A phenylalanine on one helix of the HAD family phosphatase from Dielma fastidiosa marks the site considered here, a largely nonpolar patch bordered by lysine, tyrosine and glutamine. The binder is a helical miniprotein of 82 residues. All structures and effects on binding described below come from computation, with no laboratory measurement behind them.

Target sequence: MSIRLIASDCDGTLLDDDKKIDAGMSEVLPLLRKQGIEFTLATGRNMEIVMPFVKALDLRVPIITNGGAEIYDGKRFIVKHALALNDLLPIIEILEKYRIRSVYYSNDCLYTRYADAVNQYFLNRMNGKVEVKELHDPACLIKMELFKIVIIETDPQLLALVAAFINTLSSTHCLIAEDNLCTITHIQASKGKALMALAERLNIGFDDVAVIGDNHNDLSMFECFANSAAMGNASSVIKEKARYITEDNNHQGVSAFLWRVLKGEVG

Starting binder sequence: RFSQLEIFDFLVLAFDRVRRRFPGLSDDDRVRLAETLARRFVALGVVGDDVIDDELDELLEELDDDVSDETVRRVREWVRRR

The two are predicted to dock like this:
Amino acid sequence: MSIRLIASDCDGTLLDDDKKIDAGMSEVLPLLRKQGIEFTLATGRNMEIVMPFVKALDLRVPIITNGGAEIYDGKRFIVKHALALNDLLPIIEILEKYRIRSVYYSNDCLYTRYADAVNQYFLNRMNGKVEVKELHDPACLIKMELFKIVIIETDPQLLALVAAFINTLSSTHCLIAEDNLCTITHIQASKGKALMALAERLNIGFDDVAVIGDNHNDLSMFECFANSAAMGNASSVIKEKARYITEDNNHQGVSAFLWRVLKGEVG
Amino acid sequence: RFSQLEIFDFLVLAFDRVRRRFPGLSDDDRVRLAETLARRFVALGVVGDDVIDDELDELLEELDDDVSDETVRRVREWVRRR
């Protein structure tokens, strides 16, 4: 039994704090490919924001984007879990009435109703330096295919109420993140579920998949795949859920773990 | 026949009443209370000011499962004094 596919998160995992790819990837990745081991990404970024890294690594298998709401094969989205209109309508109305900072993710663009420095600070922290398009008319949102909404709210009571309300909707899930952030996705969107679907499509058994992550949205992968690695920068809770621990994202933790896979030390 | 936004408005009002009465709620209790209120108000589909007080009384009987026993006891006692 040997690893055939490795899926890594981007931010806080493959990317250092300057949003640069782990420098060790240029050496180890070709060696893994010679052994028939493919590498892919499972990221909260949309396709447009992640594609420079896909091209830089010459990735050869489909990637998981928008937190598991999509799988992109280089030509088309072969899995799409867009937010349902019936759920999206009350969400937009609430966010507008209560003037809640939000960023809407399509497959290739980011949109906001209110561009400001606070919104841009959180966007840059989550995605690196990215452009966001300001929409002056919220009606434009219901005409779009949207896969994720990030809410930024410093009032913890309002954030809790919004998250609780959204979680009553039939096909939508909201998860409160630490820094006053809530992530809204389709209830079927998770990195773990998307990676299982990808592995099945590639005829790769789940025991032959290794996963690497650092944050709460990577836990679904750890739950689905036993060969899991937590980054050195991950919290203790996340490290306890992983089988392996590697170096942090500023000390080439992804490539360090890939060397362990190459040496047959994972499995 | 309230819209989803109107139901959310009533949820905010009901939550604010309980929170003002019990300002020391833990983060966990705050989240569970919000979840319980949201489930109840969405299920009813119709909420008014007078209905909010009645629904809060019924909700408190259900909080045993979702909120700490001390919080439930304090909220129940507060409701009874009204």
């Amino acid at each position: 039994m040997s690893i055939r596919l490795i899926a890594s998160d981007c931010d806080g995992t493959l990317l250092d704090d300057d949003k640069k790819i782990d420098a060790g990837m240029s050496e180890v990745l070709p060696l893994l490919r010679k052994q028939g081991i493919e590498f892919t990404l499972a990221t909260g970024r949309n396709m447009e924001i992640v594609m420079p890294f896909v091209k830089a690594l010459d990735l050869r298998v489909p990637i998981i984007t928008n937190g598991g709401a999509e799988i992109y094969d280089g030509k088309r989205f072969i899995v799409k879990h867009a937010l349902a209109l019936n759920d999206l309508l009350p969400i937009i109305e609430i966010l507008e009435k209560y003037r809640i900072r939000s960023v809407y993710y399509s497959n290739d663009c980011l949109y906001t109703r209110y561009a400001d420095a606070v919104n841009q600070y959180f966007l840059n922290r989550m995605n690196g330096k990215v452009e966001v398009k300001e929409l002056h008319d919220p009606a434009c949102l219901i005409k779009m295919e949207l896969f994720k909404i990030v809410i930024i709210e410093t009032d913890p009571q309002l954030l809790a109420l919004v998250a609780a309300f959204i979680n009553t909707l039939s096909s939508t899930h909201c998860l409160i993140a630490e820094d006053n952030l809530c992530t809204i996705t389709h209830i079927q969107a998770s990195k773990g579920k998307a990676l299982m679907a990808l592995a099945e499509r590639l005829n790769i058994g789940f025991d032959d998949v290794a996963v690497i992550g650092d944050n709460h949205n990577d836990l679904s992968m750890f739950e689905c795949f036993a060969n899991s690695a937590a980054m050195g920068n991950a919290s203790s809770v996340i490290k306890e859920k992983a089988r392996y621990i590697t170096e942090d994202n500023n000390h080439q933790g992804v490539s360090a773990f890939l060397w362990r896979v190459l040496k047959g030390e994972v499995g | 026949r309230f819209s989803q936004l109107e139901i959310f408005d009533f949820l905010v009002l009901a939550f604010d009443r309980v929170r003002r009465r019990f300002p020391g709620l833990s983060d966990d209790d705050r989240v569970r209370l919000a979840e319980t209120l949201a489930r109840r108000f969405v299920a009813l589909g119709v909420v008014g000011d007078d209905v909010i007080d009645d629904e809060l009384d019924e909700l408190l009987e259900e909080l045993d499962d979702d909120v700490s026993d001390e919080t439930v006891r304090r909220v129940r006692e507060w409701v009874r004094r009204r």

Each candidate is built from, and compared with, the best design so far, called the baseline.

## Candidate 1: Leu5 and Phe8

With arginine in place of Leu5 and asparagine in place of Phe8, the binder's predicted grip is far looser. In the baseline, both sit on the binder's first helix. Leu5 rests against the target's Glu93, Ile94 and Lys97, and Phe8 against Ile94, Tyr98, Leu161, Val162 and Phe165. The candidate cannot be placed reliably. Polar side chains probably suit this greasy surface poorly, though the two effects cannot be separated.

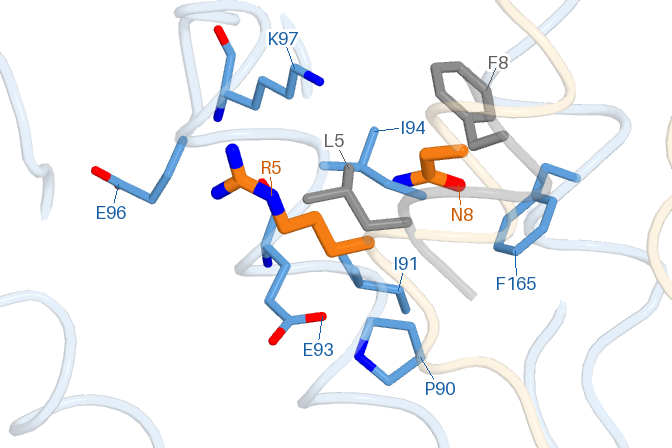
Arginine at 5 and asparagine at 8, overlaid on the baseline pose near target Ile94, Lys97 and Phe165, with old side chains gray, new ones orange and target residues blue. In every panel, a dashed line is a polar contact in that particular model; the text goes by what most predictions agree on, which may be fewer bonds.

## Candidate 2: Leu11

Methionine in place of Leu11, on the first helix, is predicted to boost binding. Leucine touches the target's Leu161 and Phe165. Methionine keeps only the Phe165 contact, while the binder's Arg39 gains a hydrogen bond to target Thr168. The flexible, unbranched chain may settle more comfortably against the aromatic ring. This candidate becomes the baseline.

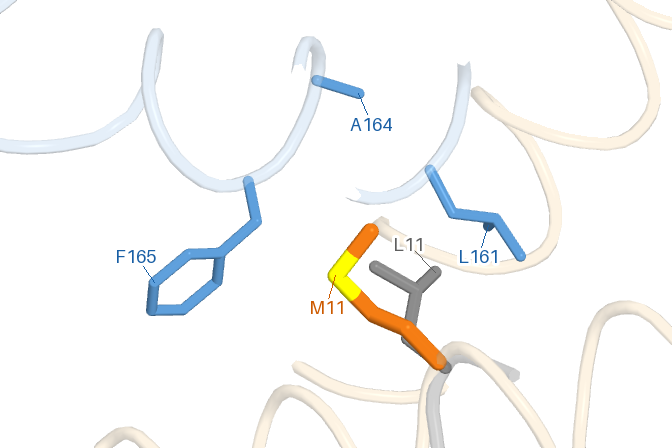
Methionine in place of Leu11, beside target Leu161, Ala164 and Phe165.

## Candidate 3: Phe8 and Arg19

With leucine in place of Phe8 and lysine in place of Arg19, the complex is expected to form far less readily. Arg19 only grazes the target's Gln157 in this baseline, whereas Phe8 is deeply engaged. No dependable binding position emerges. The smaller leucine, which may underfill the space left by the ring, is the likelier cause, but it is not tested alone.

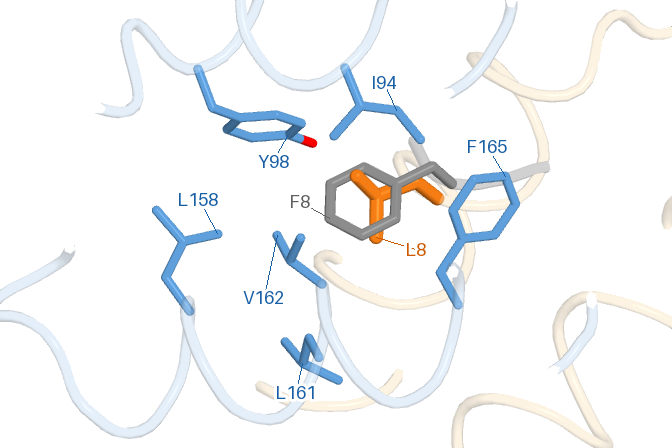
Leucine in place of Phe8, among target Ile94, Tyr98, Leu161, Val162 and Phe165.

## Candidate 4: Phe15

The variant with isoleucine in place of Phe15 is predicted to bind worse. Both side chains reach from the first helix to the target's Gln157 and Leu161, and the binder's Arg19 even gains a hydrogen bond to Gln157. These contacts do not explain the loss, though a broad ring may cover the surface better than a compact, branched chain.

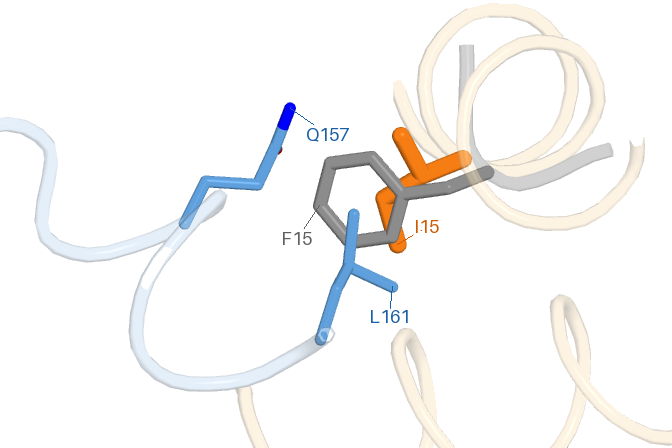
Isoleucine in place of Phe15, beside target Gln157 and Leu161.

## Candidate 5: Asp9 and Met11

Arginine in place of Asp9, together with isoleucine in place of Met11, gives a much looser modelled grip. Asp9 forms a salt bridge with the target's Lys97 and a hydrogen bond with Tyr98, while Met11 lies against Phe165. The candidate's position is uncertain. Arginine would set one positive charge beside another, although isoleucine may share the blame.

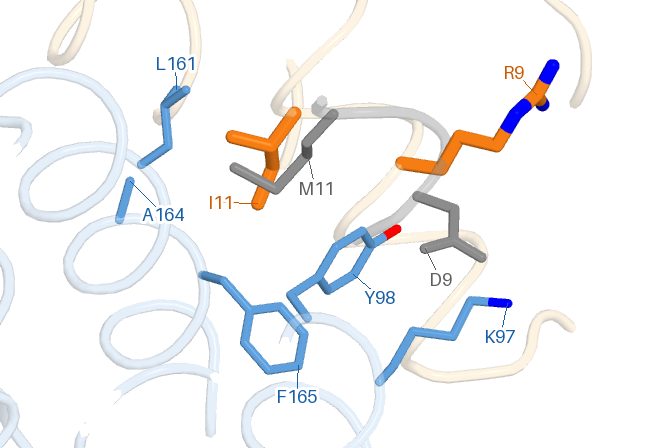
Arginine at 9 and isoleucine at 11, with target Lys97, Tyr98, Leu161 and Phe165.

## Candidate 6: Asp9

Tryptophan in place of Asp9 sharply reduces predicted binding, and no trustworthy complex is obtained. This single replacement shows that position 9 matters in its own right. The bulky, neutral ring cannot form a salt bridge with the target's Lys97 and may also crowd Tyr98.

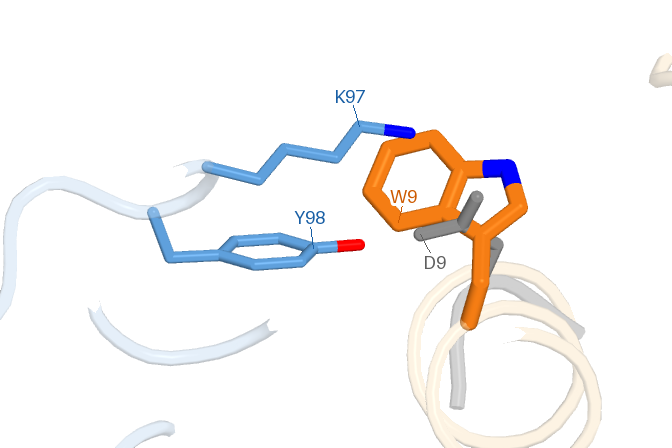
Tryptophan in place of Asp9, overlaid on the baseline pose beside target Lys97 and Tyr98.

## Candidate 7: Leu5 and Phe8

When histidine stands in place of Leu5 and isoleucine in place of Phe8, the computed complex forms much less readily. Both original residues touch the target's Ile94, and their successors cannot be located with confidence. Histidine is more polar than leucine, and isoleucine lacks the reach of phenylalanine, so either could disrupt the packing.

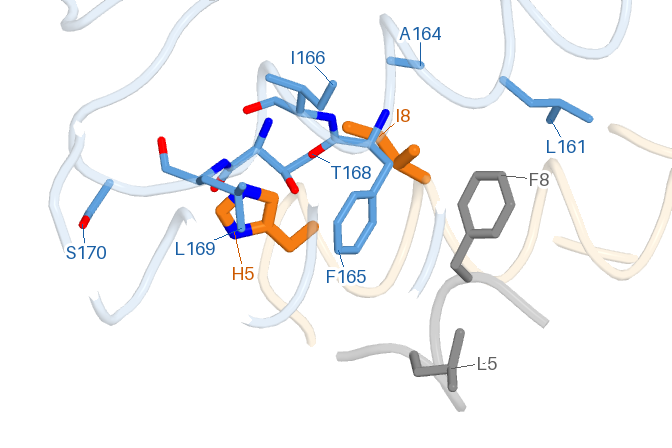
Histidine at 5 and isoleucine at 8, overlaid on the baseline pose, with target Leu161, Phe165 and Leu169.

## Candidate 8: Phe8

The variant with tyrosine in place of Phe8 is expected to bind far worse. A single added hydroxyl leaves it without a reliable orientation on the target. Among the target's Ile94, Leu161, Val162 and Phe165, that group may lack room or a hydrogen-bonding partner. Together with the earlier replacements here, this suggests a pocket selective for both shape and nonpolar character.

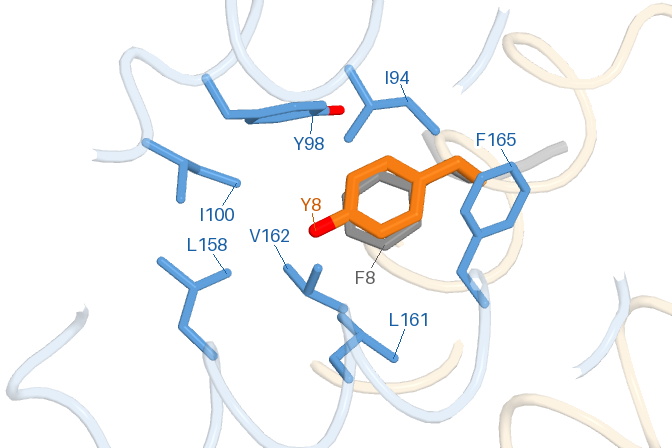
Tyrosine in place of Phe8, among target Ile94, Tyr98, Leu161, Val162 and Phe165.

## Candidate 9: Gln4 and Asp9

With tryptophan in place of Gln4 and serine in place of Asp9, the predicted grip is far looser. Gln4, early in the first helix, normally touches the target's Pro90 and Phe165, but this candidate's contacts are unresolved. Serine is uncharged and cannot maintain the salt bridge to target Lys97. That may suffice to explain the result, leaving tryptophan's own effect unknown.

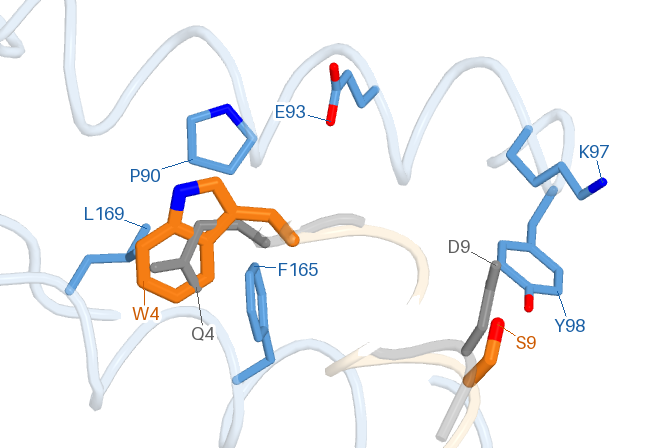
Tryptophan at 4 and serine at 9, with target Pro90, Lys97, Tyr98 and Phe165.

## Candidate 10: Asp9 and Asp27

Arginine in place of Asp9 and glutamate in place of Asp27 greatly reduce modelled binding. Asp27, on the second helix, merely brushes the target's Gln157, and its replacement keeps the charge. Again no convincing arrangement appears. Since both candidates carrying Arg9 fare this way, charge reversal beside target Lys97 is the more plausible cause.

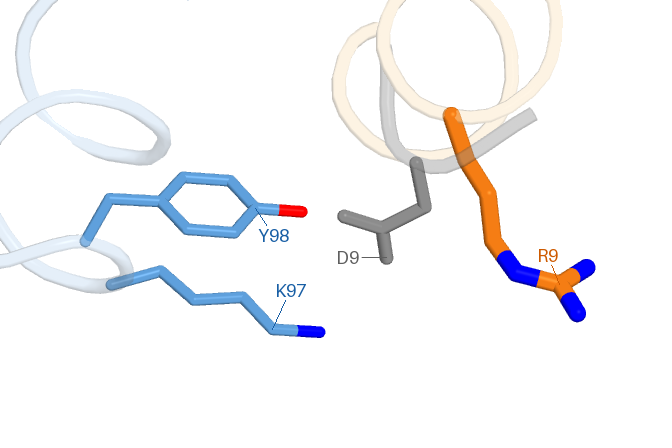
Arginine in place of Asp9, beside target Lys97 and Tyr98.

## Candidate 11: Ile7 and Leu44

With arginine in place of both Ile7 and Leu44, the complex is predicted to form more readily. Neither original residue contacts the target consistently. Arg7, on the first helix, now lies against the target's Phe165 and hydrogen bonds to Thr168, while the binder's Arg39 loses its bond to that threonine. Arg44, on the second helix, makes no lasting contact.

Arginine's long stem and polar tip plausibly suit the edge of a nonpolar patch, but neither replacement is tested alone. Both pass into the new baseline.

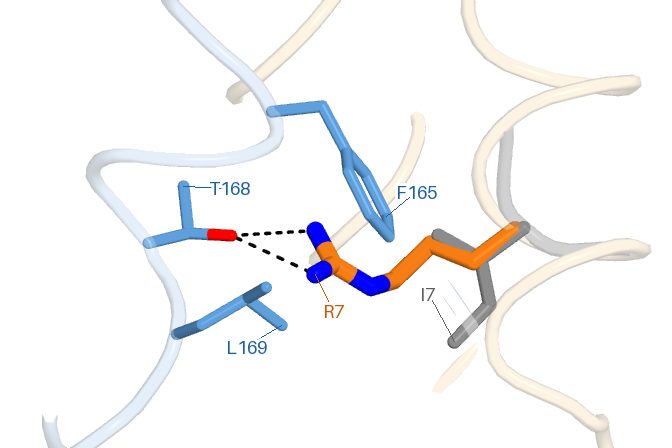
Arginine in place of Ile7, near target Phe165, Thr168 and Leu169.

## Candidate 12: Ala38 and Arg82

The variant with methionine in place of Ala38 and glutamine in place of Arg82 is computed to bind better. Ala38 has no consistent contact in this baseline, whereas methionine reaches from the second helix to the target's Phe165. Position 82, at the chain's end, stays out of steady contact. The binder's Gln4 also gains target Leu169, and Arg7 loses its bond to Thr168. Fuller coverage of Phe165 may explain the gain, although the credit cannot be divided. Both replacements are carried forward.

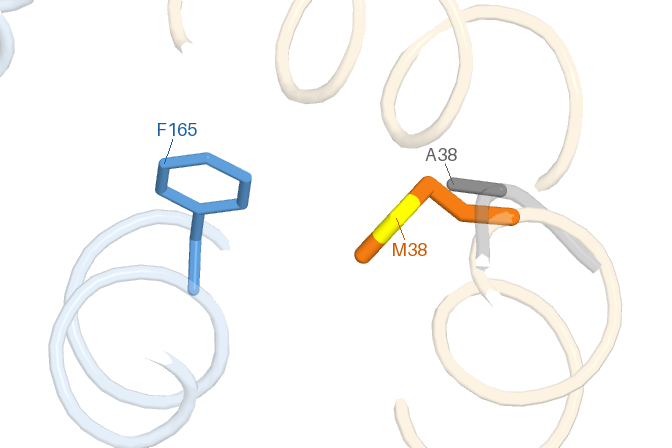
Methionine in place of Ala38, beside target Phe165.

## Candidate 13: Asp9 and Met38

Glutamate in place of Asp9, with leucine in place of Met38, makes the predicted grip much looser. Glutamate preserves the bonds to the target's Lys97 and Tyr98, but leucine scarcely reaches Phe165. The binder's Leu5 loses target Ile94 and its Val12 loses Tyr98, while Met11 gains Ala164. The longer acid may displace the first helix, or the shorter leucine may leave a gap. Keeping the salt bridge is evidently not enough.

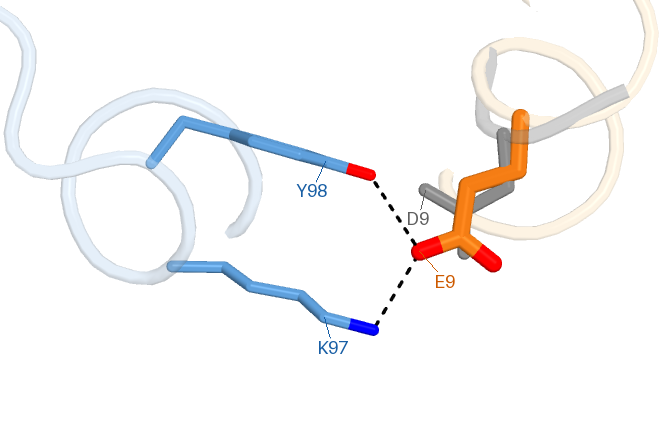
Glutamate in place of Asp9, beside target Lys97 and Tyr98.

## Candidate 14: Phe8 and Phe15

Leucine in place of Phe8 and tyrosine in place of Phe15 are expected to reduce binding severely. Both original rings touch the target's Leu161, and the candidate has no well-defined placement. Leucine may again underfill the pocket, while the effect of tyrosine's hydroxyl cannot be judged separately.

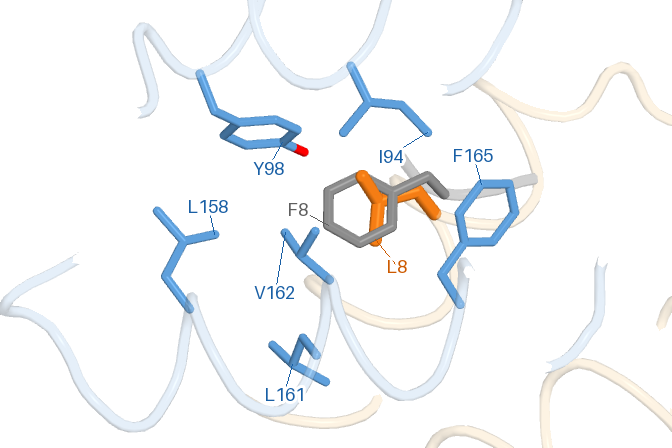
Leucine in place of Phe8, surrounded by target Ile94, Tyr98, Leu161, Val162 and Phe165.

## The resulting design

Candidate 12 is the best overall, with a confidently modelled interface and far better predicted binding than the start. It carries the replacements Arg7, Met11, Met38, Arg44 and Gln82.

Final binder sequence: RFSQLERFDFMVLAFDRVRRRFPGLSDDDRVRLAETLMRRFVARGVVGDDVIDDELDELLEELDDDVSDETVRRVREWVRRQ

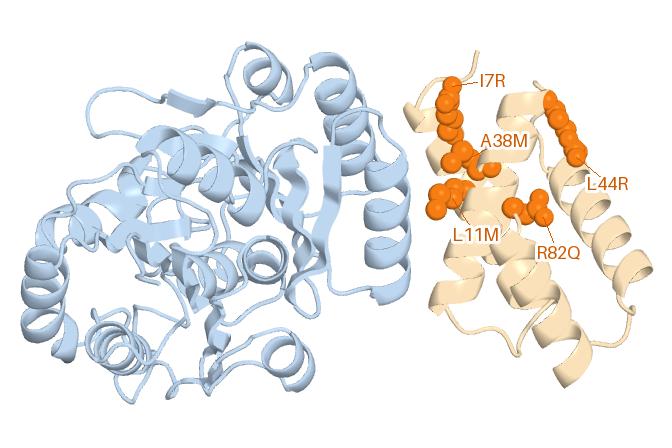
The whole final complex, with the target pale blue, the binder pale orange and side chains that differ from the start as orange spheres.

The predictions favor a binder with phenylalanine at position 8, among the target's Ile94, Tyr98, Leu161, Val162 and Phe165, and aspartate at 9, facing Lys97 and Tyr98. They prefer phenylalanine to isoleucine at 15, over target Gln157 and Leu161, and the best design retains nonpolar Leu5 and Val12 alongside.

Around the target's Phe165, they favor long, flexible side chains: methionine at binder position 11 and, on evidence from paired replacements, arginine at 7 and methionine at 38. They argue against shrinking the side chain at 8 or making it polar, and against removing or reversing the charge at 9. Even lengthening that acid calls for caution.